Engineer: The surface our binder covers is mostly helical, a nonpolar patch bordered by charged side chains. It belongs to an Actinomycetes protein of the polyketide cyclase / dehydrase and lipid transport family.

The target: MCEARGVTSIQVADDTFVAAAPEAAREALGDQSQWRRWWPDLTLTVVEDRGPAGIRWTVAGPVDGTMEIWCEPVLDGFVLHYFMHGEPTGRLPRRERALYDELAEMNRNRRVAGKVMAFEVKRRLERGRAAGDPAVAAEAETGGARG

The starting 70-residue minibinder: MRDVTFDSPQEEEDFEELLRVLELAAGYNPGHPLEEAERIARHVLESEAEEEGLEVRPEHIDALVEELRQ

Folding the sequences together gives this model.
Amino acid sequence: MCEARGVTSIQVADDTFVAAAPEAAREALGDQSQWRRWWPDLTLTVVEDRGPAGIRWTVAGPVDGTMEIWCEPVLDGFVLHYFMHGEPTGRLPRRERALYDELAEMNRNRRVAGKVMAFEVKRRLERGRAAGDPAVAAEAETGGARG
Amino acid sequence: MRDVTFDSPQEEEDFEELLRVLELAAGYNPGHPLEEAERIARHVLESEAEEEGLEVRPEHIDALVEELRQ
Repeated sequence: MCEARGVTSIQVADDTFVAAAPEAAREALGDQSQWRRWWPDLTLTVVEDRGPAGIRWTVAGPVDGTMEIWCEPVLDGFVLHYFMHGEPTGRLPRRERALYDELAEMNRNRRVAGKVMAFEVKRRLERGRAAGDPAVAAEAETGGARG
Repeated sequence: MRDVTFDSPQEEEDFEELLRVLELAAGYNPGHPLEEAERIARHVLESEAEEEGLEVRPEHIDALVEELRQ
């Protein structure tokens, strides 16, 4: 009654600044093969695709609910906002302390998965695809001169 | 983890929380080379510590990231 009222058991809200053109976000976020890497245990159904502005899904699997990425243009880049809200679908402990520990672990899991996705996107876009070579210093041959 | 020391029980608890975060991040398989996986893990640990207000020191983060090398 009181604990589930108006609040989902799984709640993630995070943001990450990406110093890259918002148009590059479309490429990184729209690639469905990446979605399975980031969330291999979820079944995603697109509810709304806004291109570079983001995507909303319903999710099913260990958690049922909604997940959203919203890219907010800011200065010379964008803020990648990540949201997930849902309820566990599997069995949960009946004892109150064990229940809280399990929910905390599940929330940490979903939060960490989101952070890995966000930092992967940030690093990819800032290194070369959207940064366009911020680097005047990149005249130092970014081509991985062999590496 | 070598030679990690704590100045308080709170630091030790916070370190253990970050160890669990590291295990989750490492279990996520992004298909990255080890060096990239280490950088992503460091960002995740730092971000999580800041958001949760954990009492950890840079050498604690270093030790955690070093665990990825096995």

Analyst: All structures and binding effects here are inferred by computation, not observed. Two binder helices cover the target's V112, V116 and F119, with salt bridges around them. Each candidate is made from the template, meaning the best design so far, and compared with it.

Engineer: Does I40->H leave the binder binding better or worse?

Analyst: Much worse, by prediction. I40, in the second helix, rests against target V116 and E120, while the histidine candidate has no reliable pose. A polar ring probably fits poorly there.

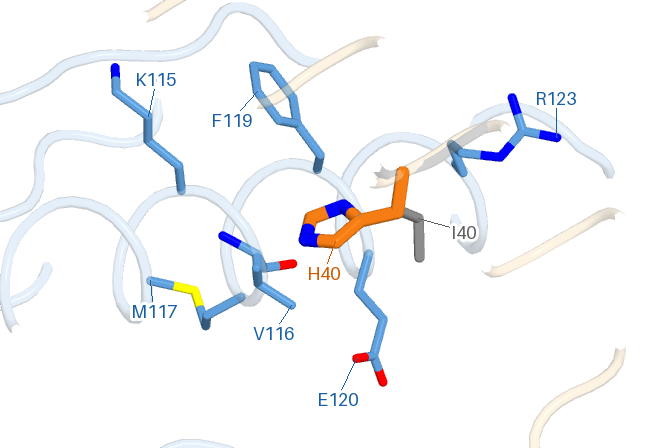
I40->H overlaid on the earlier pose, with the old side chain gray, the new one orange, and target residues including V116 and E120 blue. Throughout, dashed lines are the polar contacts of just the one model drawn; only those that persist from model to model count as bonds in the text.

Engineer: Would I40->R/H43->N strengthen the grip?

Analyst: No, the predicted grip weakens greatly. This removes both the isoleucine and the histidine lying against target F119, and no dependable pose emerges. Neither replacement can be blamed alone.

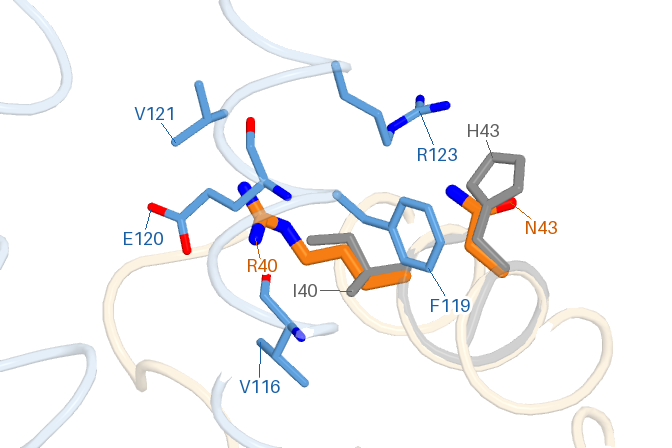
I40->R/H43->N overlaid on the earlier pose, near target V116, F119 and E120.

Engineer: What does L24->E/Y28->F do to affinity?

Analyst: It sharply lowers predicted affinity. In the first helix, L24 touches target R108, N109 and V112, and Y28 touches V116. The candidate's placement is too uncertain to give new contacts.

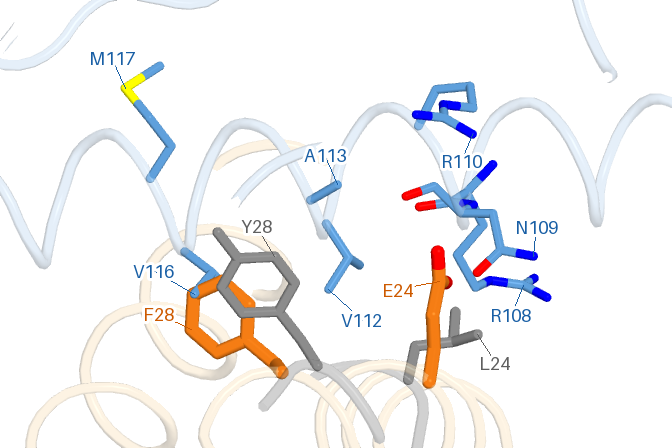
L24->E/Y28->F overlaid on the earlier pose, near target N109, V112 and V116.

Engineer: Tell me whether L24->E alone binds better or worse than the template.

Analyst: Far worse in the model, again without a trustworthy pose, so this replacement is enough to do the damage. Putting a charge where leucine covers target V112 is probably costly, even with R108 nearby.

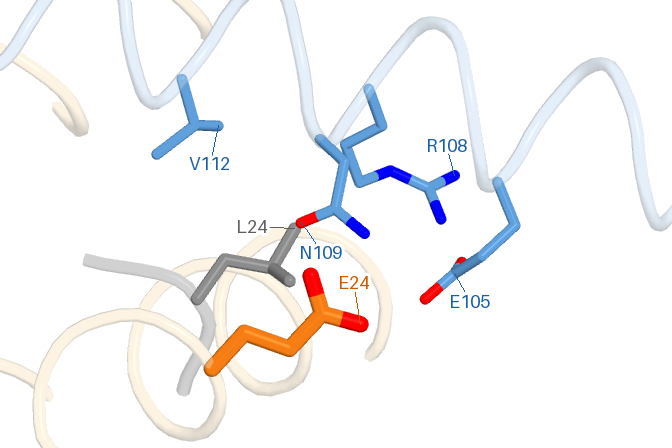
L24->E overlaid on the earlier pose, near target R108, N109 and V112.

Engineer: Would I40->E/H43->M tighten the hold?

Analyst: No, it is expected to loosen. M43 keeps target F119 and adds K122, but E40 loses V116 and sits beside the target's E120, where the negative charges likely repel. Binder E36 also stops leaning on target R123.

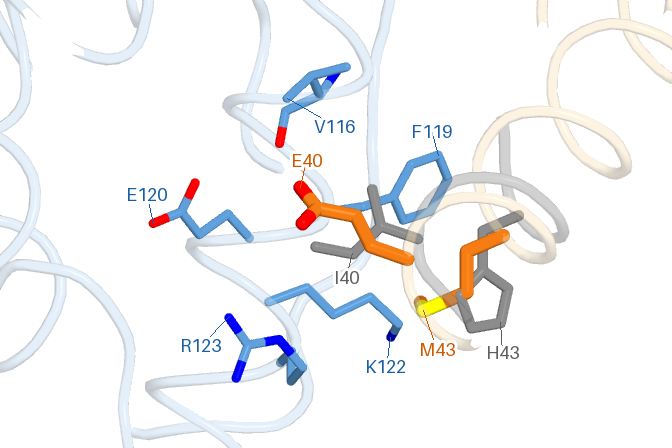
I40->E/H43->M with target V116, F119, E120 and K122.

Engineer: How does E17->A/L24->E affect affinity?

Analyst: Computed affinity falls steeply, with no credible pose. Alanine cannot make the first-helix salt bridge from E17 to target R108, but its own cost is unclear, since L24->E is already so damaging.

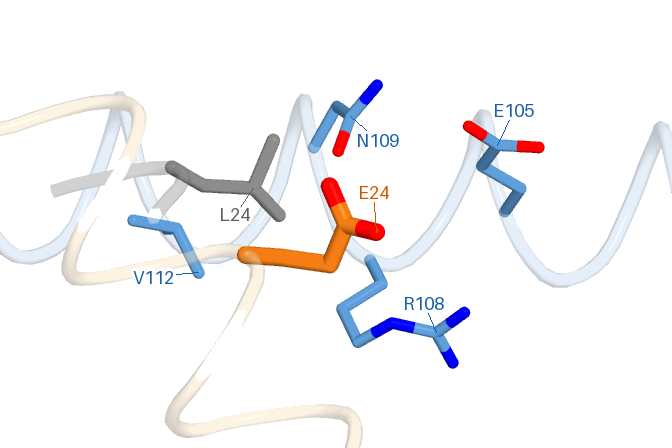
L24->E with target E105, R108, N109 and V112.

Engineer: Is binding better or worse with Y28->L?

Analyst: Better, as predicted, and this becomes the template. Where tyrosine touches target V116, leucine meets P40 and A113, nonpolar partners that plausibly suit it. Target F119 gains contact with binder I40 but loses V44 and S47, and binder E48 no longer packs against target R111.

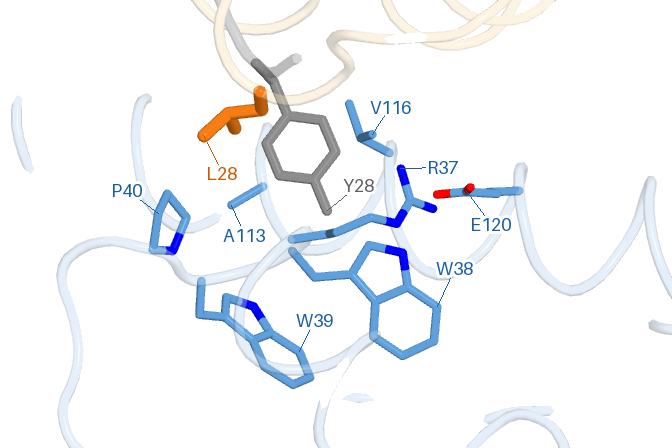
Y28->L with target P40, A113 and V116.

Engineer: Would R39->A/E51->Q strengthen binding?

Analyst: Yes, modelled binding strengthens, and both second-helix replacements carry forward. A39 still touches target R123 without placing a positive charge beside it. Q51 trades a salt bridge with target K115 for a hydrogen bond and removes a negative charge near target D14. Less repulsion may explain the gain, though neither replacement is isolated.

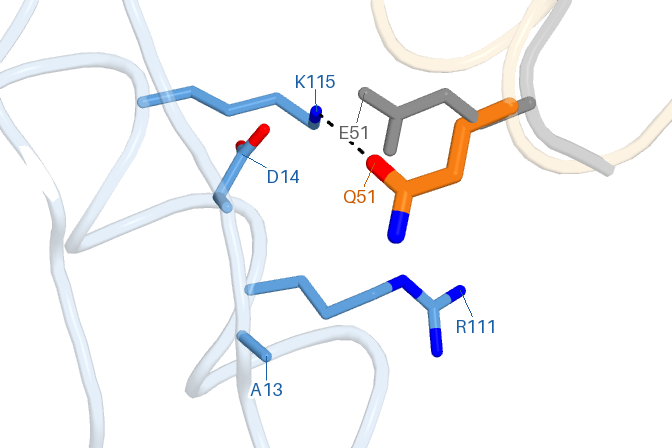
E51->Q with target D14 and K115.

Engineer: What does N29->R/E36->N do to affinity?

Analyst: It greatly lowers expected affinity. Loop residue 29 only grazes the target, at E120 before and R37 after. In the second helix, N36 offers a hydrogen bond to target R123 in place of salt bridges to R123 and R127, which may be the larger loss.

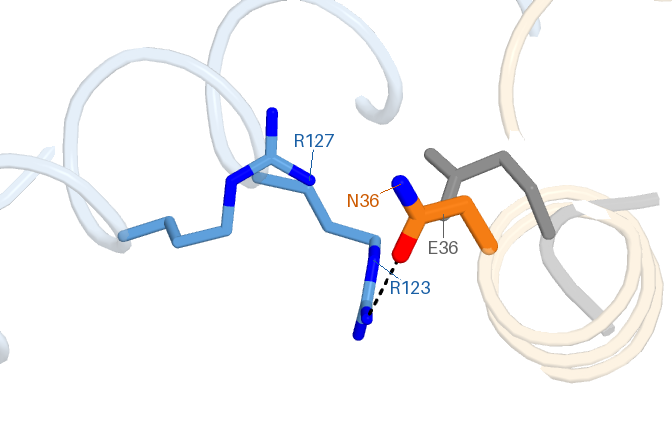
E36->N with target R123 and R127.

Engineer: Tell me whether A39->R/E48->L leaves binding better or worse.

Analyst: Worse, the prediction says. R39 again puts a positive charge beside target R123. L48 touches target R108 and K115 but gives up the salt bridge to R111. A new bridge from binder E52 to target R108 apparently fails to compensate.

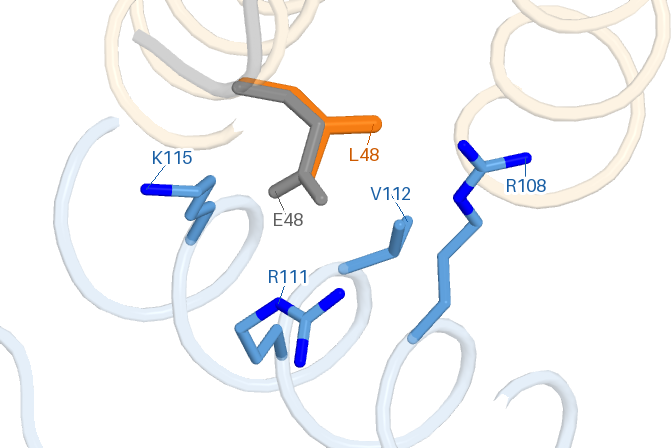
E48->L with target R108, R111 and K115.

Engineer: Would V44->R/E48->I improve the grip?

Analyst: No, the computed grip is far weaker, and the pose is unresolved. V44 nestles among target K115, V116 and F119, probably too tight and positive a spot for arginine. Isoleucine also cannot keep E48's bridge to target R111.

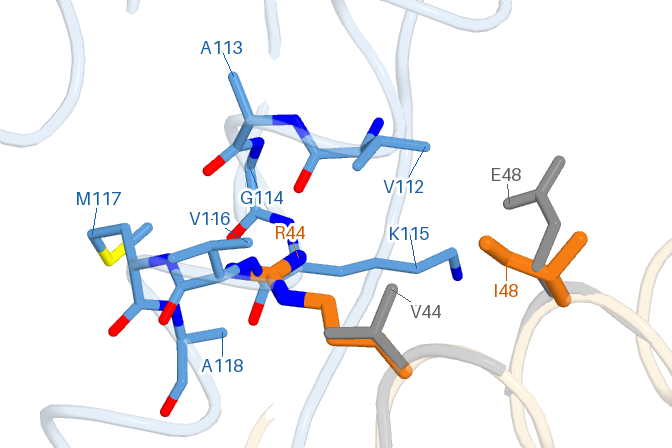
V44->R/E48->I overlaid on the earlier pose, near target V112, K115 and V116.

Engineer: What happens to affinity with I40->R/V44->R?

Analyst: It is predicted to drop heavily, with no reliable placement. Both original side chains cover target V116, and long, charged arginines seem ill suited to that nonpolar center.

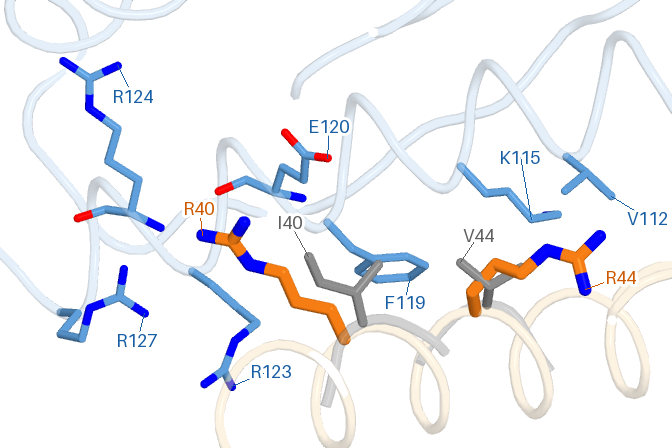
I40->R/V44->R overlaid on the earlier pose, near target K115, F119 and E120.

Engineer: Does L24->E/V44->I bind better or worse than the template?

Analyst: Worse in the model. Residue 24 still touches target N109 and V112, and residue 44 still meets K115, V116 and F119, so the contacts alone don't explain it. Burying glutamate remains a plausible cost. The drop is milder than with L24->E alone, but the template differs too, so isoleucine cannot take the credit.

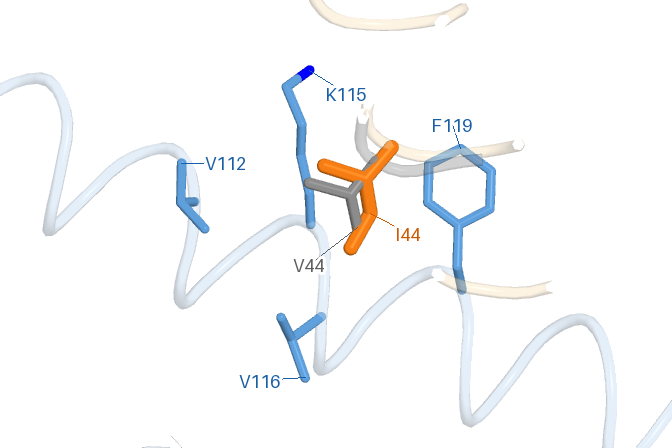
V44->I with target K115, V116 and F119.

Engineer: Would H43->I/E48->Q make the hold stronger?

Analyst: No, the predicted hold is much weaker. I43 retains contact with target F119, while Q48 touches V112 and K115 without the bridge to R111. Binder V21 and E52 lose packing against target R108 and R111, respectively. The missing bridge may matter, but these changes hardly explain so large a fall.

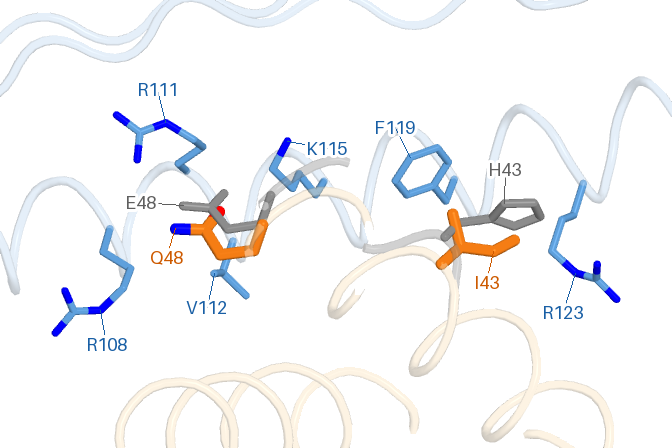
H43->I/E48->Q with target R111, K115 and F119.

Engineer: What does L28->Y/N29->M do to affinity?

Analyst: It raises predicted affinity, and the pair enters the template. L28 by now touches target P40, A113 and V116. Tyrosine keeps those and adds packing and a hydrogen bond with N109. M29 lies against target V116, whereas asparagine only skims E120. Binder R20 gains a salt bridge to target E105, while binder E52 loses one to R111. Since leucine beats tyrosine earlier, tyrosine's value may depend on neighbors such as methionine.

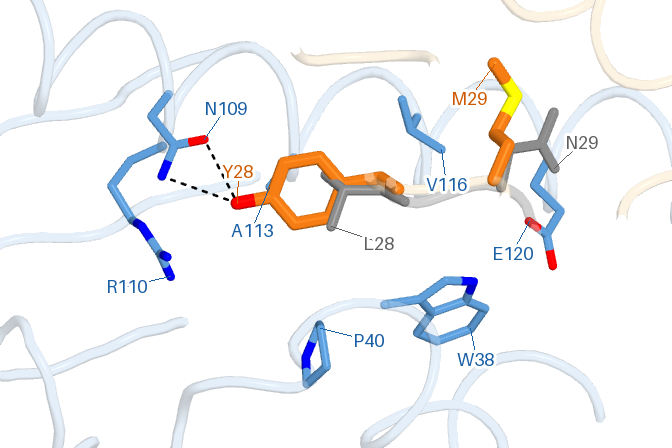
L28->Y/N29->M with target P40, N109, A113 and V116.

Engineer: Is binding better or worse with A39->Q?

Analyst: Neither; modelled binding looks about equal, so alanine stays. Glutamine hydrogen-bonds to target R123 instead of simply resting against it. Binder E36 regains packing on R123 but nears the like-charged target E120, so the effects may cancel.

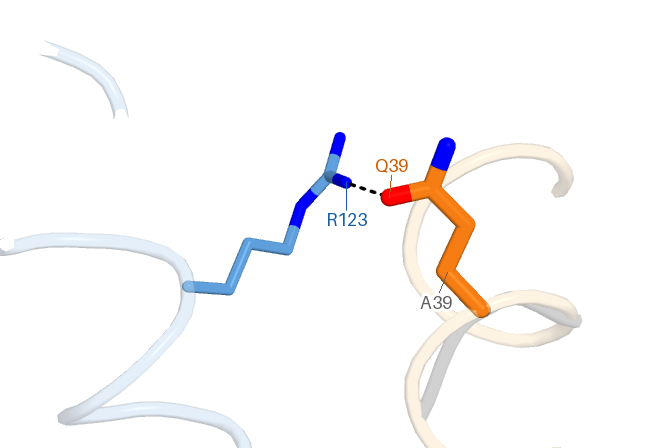
A39->Q with target R123.

Engineer: Which design comes out best overall?

Analyst: The one carrying N29->M/R39->A/E51->Q, with Y28 restored. It has a confidently modelled interface and is predicted to bind far better than the start.

Its sequence: MRDVTFDSPQEEEDFEELLRVLELAAGYMPGHPLEEAEAIARHVLESEAEQEGLEVRPEHIDALVEELRQ

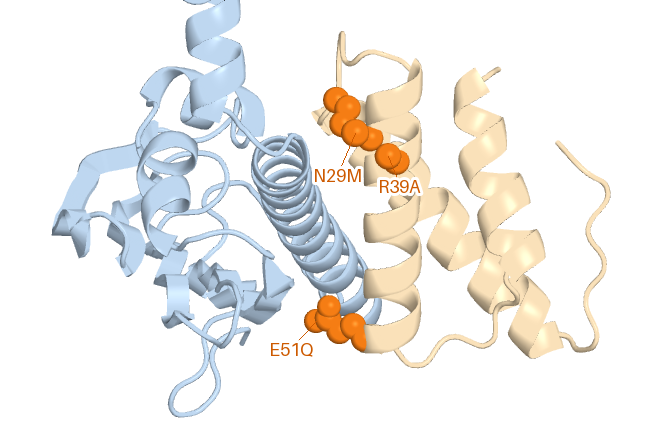
The whole final complex, target pale blue and binder pale orange, with side chains that differ from the start as orange spheres.

Engineer: What does this target want from a binder?

Analyst: The predictions favor a nonpolar center, with binder V21 and L24 over target V112, I40 and V44 over V116, and H43 against F119. Beside it they favor binder Y28 paired with M29, which together cover target P40, A113 and V116 and hydrogen-bond to N109.

Around the rim, the favored design keeps acidic E17, E36 and E48 for the target's arginines, while binder H32 and S47 hydrogen-bond to target E120 and K115. It uses neutral residues where like charges would meet: alanine at 39 beside target R123, where glutamine does about as well, and glutamine at 51 near target D14.

The predictions disfavor glutamate at 24 and histidine at 40. On the less direct evidence of paired replacements, they also argue against charges at 40 or 44, arginine at 39, and removing the acids at 36 and 48.